Designing an antibody Fv against a cyanobacterial FHA domain

The target is an FHA domain-containing protein from Cyanophyceae, and the sequence shown may be just one domain of it. The site is a surface of loops and neighbouring strands, mixing hydrophobic, polar and positively charged side chains.

Target sequence: MILLNLLHPQESLPAQSWTFEDETVIRVGRANDNHVVLYSAVVSRYHVELRQVETGWEIVSLGANGTYVDGDRVSQVPVTDGVIFRLARSGPQIQIRLKLDAEAQIDQRKEMDQIKPNTIPSSHKHSQVRLR

Starting Fv: VH: QVQLQQSGSELVRPGASVKLSCKASGYSFSDSWIHWVKQRPGQGLEWIGTIHLEFGSTYYDEKFKNKATLTVDTSSSTAFMQLSSLTSEDSAVYFCTREVHSYIKPEFDEYWGQGTLVTVSA VL: QAVVTQESALTTSPGETVTLTCRSSTGAVGEDYFVNWVQEKPDHFFTGLIGDTKLRSPGVPARFSGSLIGHKAALTITGAQTEDESVYFCALWHNDLLVFGGGTKLTVL

Structures and outcomes here are all computed: a prediction of the interface, with no assay behind it, settles each comparison. H: and L: mark the antibody's heavy and light chains, target residues have no prefix, and numbering is sequential along each chain. Each trial mutates the reference, meaning the best design so far.

1. What happens with H:W33F and H:I104L, where H:Trp33 in CDR-H1 rests on Val42 and H:Ile104 in CDR-H3 meets Gln16? Predicted binding is stronger, and this becomes the reference. The pose shifts and L:Asp96 loses its salt bridge to Arg89. H:Phe33 keeps Val42, while H:Leu104 adds Leu6 and Trp18 to its Gln16 contact. Leucine may fit this hydrophobic strand surface better, though the two mutations share the credit.

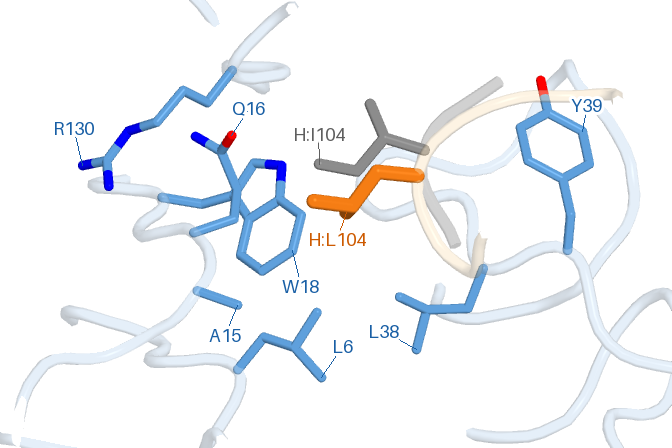
H:I104L near Leu6, Gln16 and Trp18, with the old side chain gray, the new one orange and target residues blue. The close-ups each come from a single predicted structure, whose polar contacts are dashed; the text goes by what most predictions agree on, which may be fewer bonds.

2. H:Ser57 in CDR-H2 only grazes Arg89, and L:Asp96 in CDR-L3 only grazes Asn65; what do H:S57V and L:D96E do? The modelled interaction gets stronger, so both are carried forward. H:Val57 lies against Arg89 and Ser90, and L:Glu96 forms a salt bridge with Arg89. Valine's nonpolar bulk and glutamate's longer reach could each contribute.

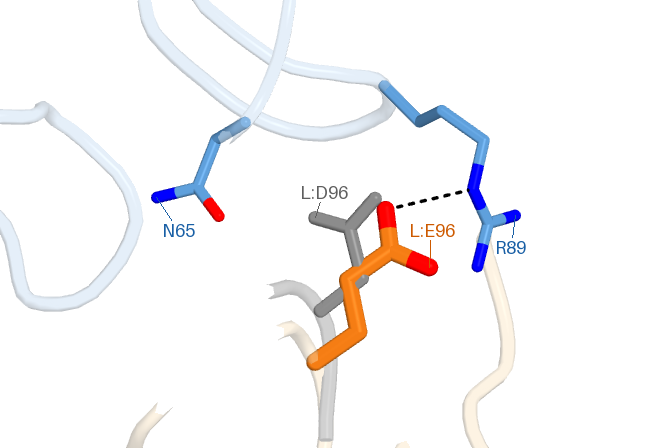
L:D96E with Asn65 and Arg89.

3. H:Tyr103 in CDR-H3 touches Leu6, Ser40 and Pro92 and hydrogen-bonds backbone to backbone with Tyr39; how does H:Y103M fare? It is inferior by the score and is dropped. Methionine keeps the backbone bond and Pro92, but trades Leu6 and Ser40 for Leu38. A flexible chain probably covers this patch less well than a broad ring.

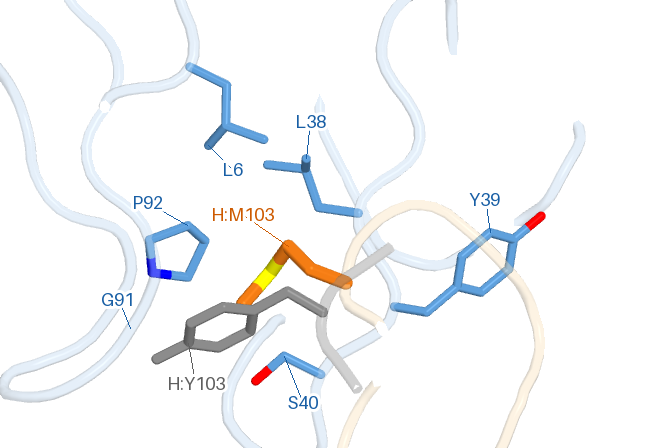
H:Y103M with Leu6, Leu38, Tyr39, Ser40 and Pro92.

4. What follows from H:F55S and H:L104P, given that H:Phe55 in CDR-H2 leans on Arg86 and H:Leu104 on Leu6, Gln16 and Trp18? Predicted binding is weaker, and the reference stands. Serine makes only glancing contacts, proline retains just Gln16, and the backbone bond between H:Tyr103 and Tyr39 disappears. Lost hydrophobic contact and a constrained loop may outweigh a new salt bridge from H:Glu54 to Arg86.

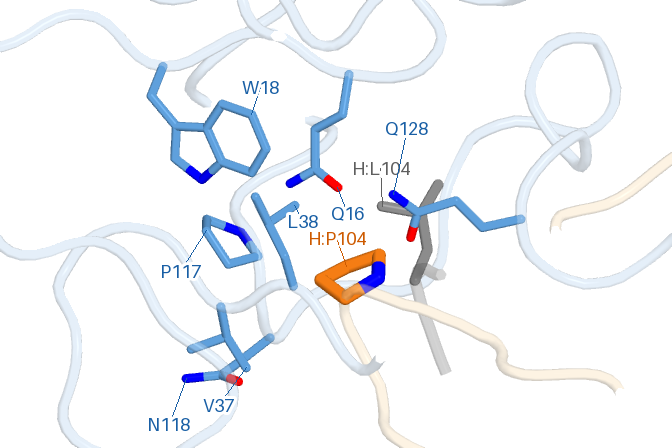
H:L104P with Gln16, Trp18, Val37 and Leu38.

5. H:His52 in CDR-H2 sits against Ser90; what is the effect of H:H52Y? The modelled interaction gets weaker, so histidine stays. Tyrosine still meets Ser90, but H:Phe29 comes away from His8, Pro9 and Ala15. The larger ring may disturb how the neighbouring loops sit.

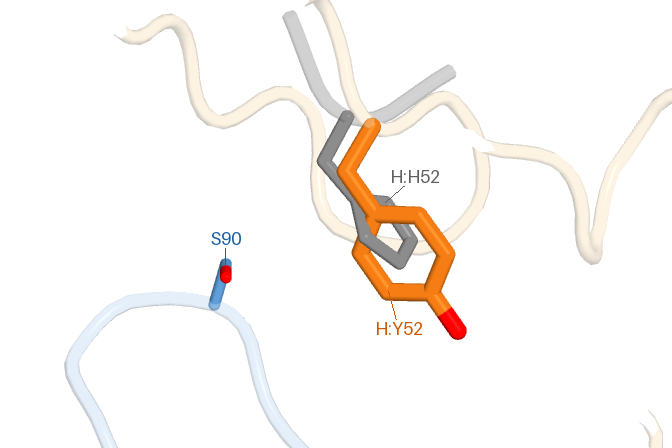
H:H52Y beside Ser90.

6. How do H:S102F and L:F34W compare, when H:Ser102 in CDR-H3 brushes Tyr39 and L:Phe34 in CDR-L1 contacts Arg30 and Ala41? Predicted binding is about the same, and neither is kept. H:Phe102 still only brushes Tyr39, while L:Trp34 adds Ser40 as H:Asp31 loses its packing there. The extra bulk seems to redistribute contact without a net gain.

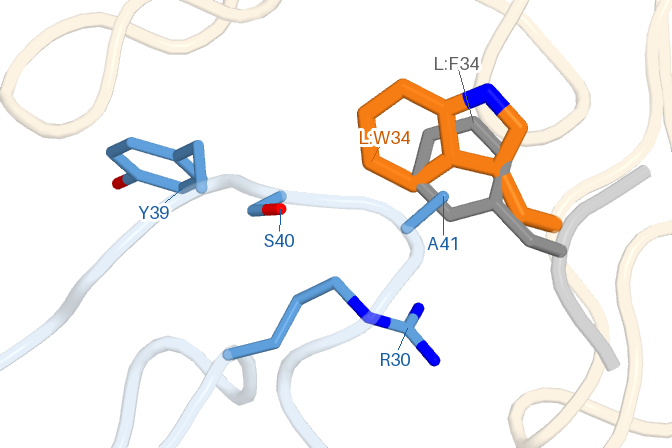
L:F34W with Arg30, Ser40 and Ala41.

7. With H:His52 against Ser90 and L:Asp32 in CDR-L1 skimming Arg30 and Arg45, what do H:H52L and L:D32P bring? Predicted binding is far weaker, and both are discarded. Leucine keeps Ser90 and proline skims only Arg30, while nearby CDR-H2 residues lose packing with Arg86 and Arg89 and a backbone bond to Arg89. Histidine may help seat that loop, but removing a negative charge near arginines or stiffening CDR-L1 could also be responsible.

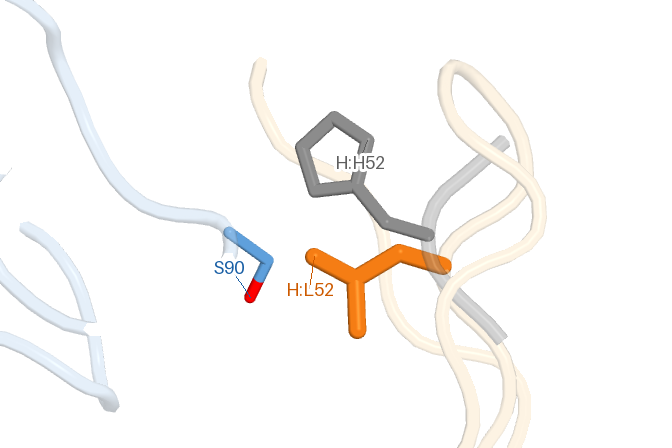
H:H52L beside Ser90.

8. What does H:F55I do at the position that leans on Arg86? The design is level by the score, so the reference is unchanged. Isoleucine contacts Ser90 instead, suggesting that one hydrophobic contact can stand in for another here.

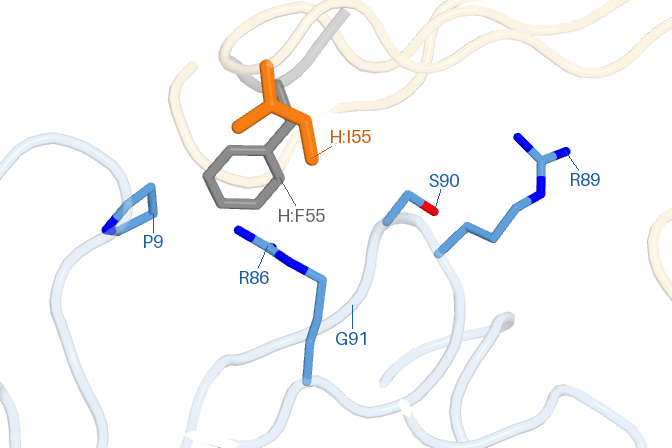
H:F55I with Pro9, Arg86, Arg89 and Ser90.

9. H:Glu54 in CDR-H2 has only a faint contact with Gln10; what comes of H:E54H? The modelled interaction is essentially unchanged, and glutamate stays. Although the pose shifts, histidine is just as loosely placed by Gln10, so this position probably contributes little.

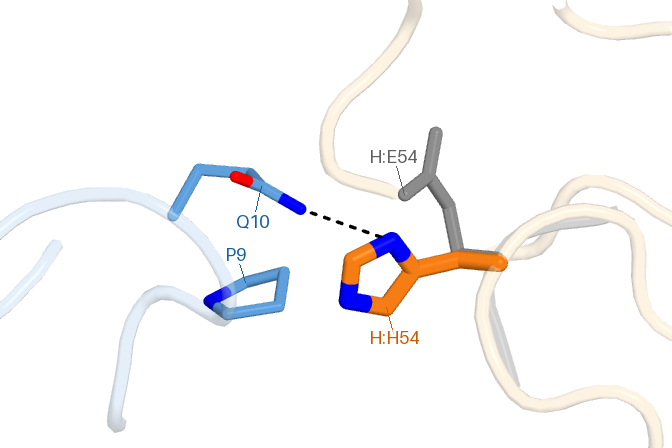
H:E54H near Pro9 and Gln10, with the old binder laid onto the new pose.

10. How does H:S102D fare, replacing the serine that brushes Tyr39? It is superior by the score and becomes the reference. The pose shifts, yet aspartate only grazes Tyr39 and His124. The contacts do not explain the gain, although a negative charge may suit this arginine-bearing site.

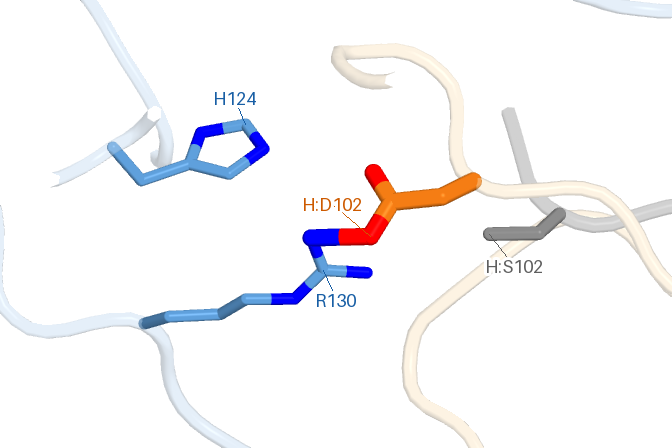
H:S102D with His124 and Arg130.

11. H:Asp31 in CDR-H1 hydrogen-bonds to Ser40, and H:Asp102 grazes Tyr39 and His124; what happens with H:D31N and H:D102S? Predicted binding is weaker, so both aspartates stay. The pose shifts, the Ser40 bond is lost, and both new residues merely skim Tyr39. Undoing the previous gain could account for the result, leaving the cost of H:D31N uncertain.

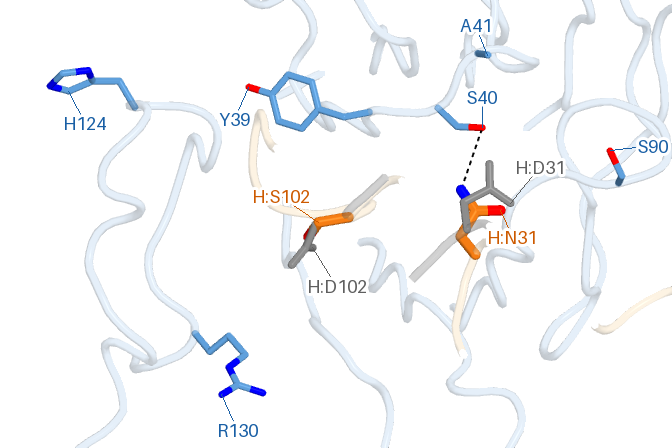
H:D102S and H:D31N with Tyr39, Ser40 and His124.

12. What does H:Y103H do, where tyrosine spans Leu6, Ser40 and Pro92 and bonds to the Tyr39 backbone? The modelled interaction gets weaker, and the mutation is set aside. In a shifted pose, histidine keeps the backbone bond and Pro92 but, like methionine, loses Leu6 and Ser40. Its ring is probably too small and polar for this patch.

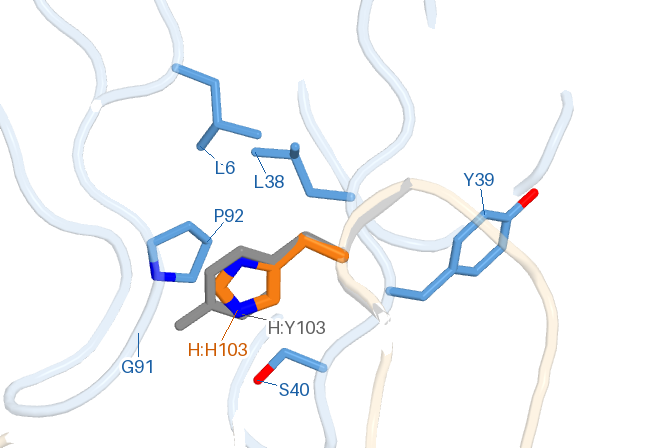
H:Y103H with Leu6, Tyr39, Ser40 and Pro92.

13. H:Phe29 in CDR-H1 touches His8, Pro9 and Ala15, and H:Tyr103 holds the contacts just described; how do H:F29Q and H:Y103W fare? Predicted binding is stronger, making this the reference. The pose shifts and H:Gln29 has no lasting contact. H:Trp103 covers Leu6, Pro9 and Pro92 and keeps the Tyr39 bond, while L:Tyr33 gains a backbone bond to Arg30. The larger ring plausibly takes over Pro9 from H:Phe29, though neither mutation is tested alone.

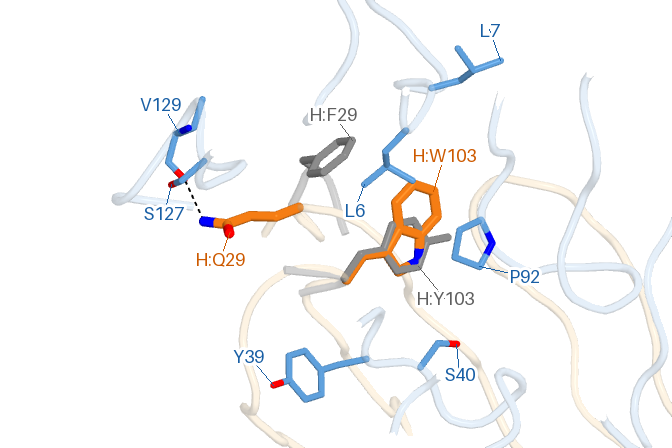
H:Y103W and H:F29Q with Leu6, Tyr39, Ser40 and Pro92.

14. What comes of H:E99D and H:L104G in CDR-H3, where H:Glu99 grazes Ala41 and H:Leu104 covers Leu6, Gln16 and Trp18? The design is far inferior by the score, and the reference holds. H:Asp99 makes no persistent contact, glycine only skims Gln16 and Tyr39, and H:Trp103 loses Pro9. Removing leucine probably uncovers the hydrophobic patch and loosens the loop, but shortening H:Glu99 may also matter.

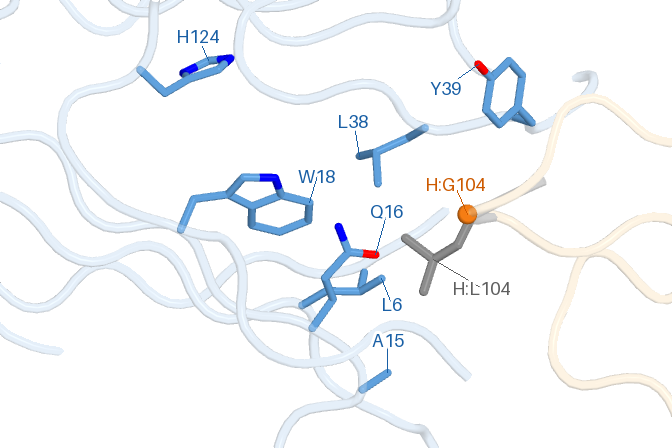
H:L104G with Leu6, Gln16, Trp18 and Tyr39.

15. H:Tyr27 in CDR-H1 makes no regular target contact, while H:Leu104 covers Leu6, Gln16 and Trp18; what do H:Y27E and H:L104T do? The modelled interaction gets weaker, and neither is kept. The pose shifts, H:Glu27 remains clear of the target, and threonine holds only Gln16. As with proline and glycine, losing Leu6 and Trp18 is a likely cause, though each of these mutations comes paired with another.

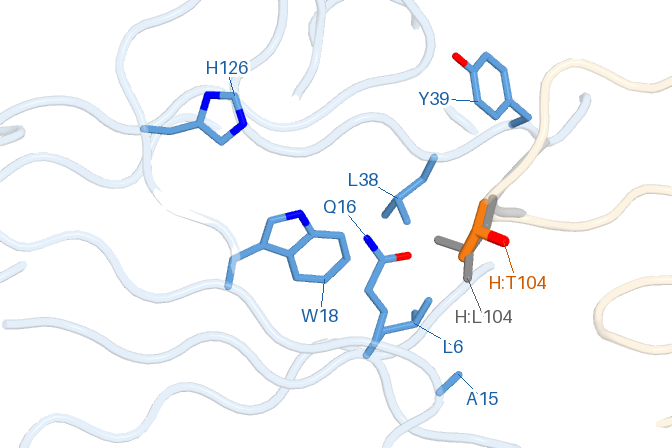
H:L104T with Leu6, Gln16 and Trp18.

The best design is that of trial 13, carrying H:F29Q, H:W33F, H:S57V, H:S102D, H:Y103W, H:I104L and L:D96E. Its predicted binding is far stronger than the starting design's, and its interface is modelled with confidence.

Final Fv: VH: QVQLQQSGSELVRPGASVKLSCKASGYSQSDSFIHWVKQRPGQGLEWIGTIHLEFGVTYYDEKFKNKATLTVDTSSSTAFMQLSSLTSEDSAVYFCTREVHDWLKPEFDEYWGQGTLVTVSA VL: QAVVTQESALTTSPGETVTLTCRSSTGAVGEDYFVNWVQEKPDHFFTGLIGDTKLRSPGVPARFSGSLIGHKAALTITGAQTEDESVYFCALWHNELLVFGGGTKLTVL

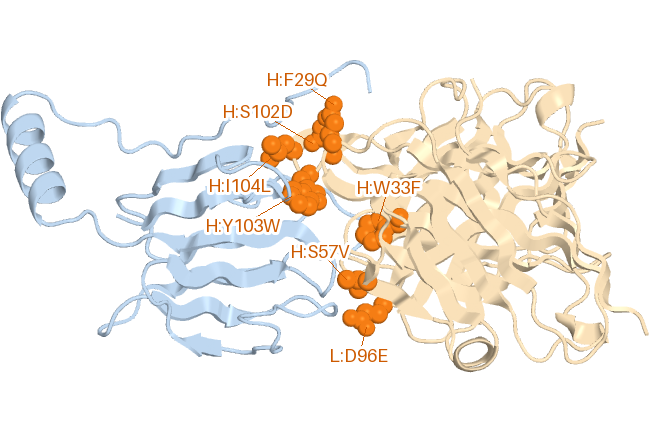
The whole final complex, with the target pale blue, the binder pale orange and side chains that differ from the start as orange spheres.

The predictions favor a CDR-H3 that covers the target's hydrophobic patch. That means a large aromatic at H:103, lying over Leu6 and the nearby prolines with its backbone bonded to Tyr39, and leucine at H:104 reaching Leu6, Gln16 and Trp18. Aspartate is preferred at H:102, for reasons the contacts leave open.

Around this core, the favored design places H:His52 against Ser90, H:Val57 and H:Tyr59 against Arg89 and Ser90, and aromatics at H:33 and L:93 on Val42. Acidic side chains meet polar partners: L:Glu96 with Arg89, L:Asp52 with Arg30, and H:Asp31 with Ser40. Several of these are never varied alone, so their individual worth is uncertain. H:54 tolerates histidine and H:55 isoleucine, while extra bulk at H:102 and L:34 together brings no predicted gain.

The predictions argue against methionine or histidine at H:103 and tyrosine at H:52. On the less direct evidence of paired mutations, they also disfavor proline, glycine or threonine at H:104, and H:H52L combined with L:D32P.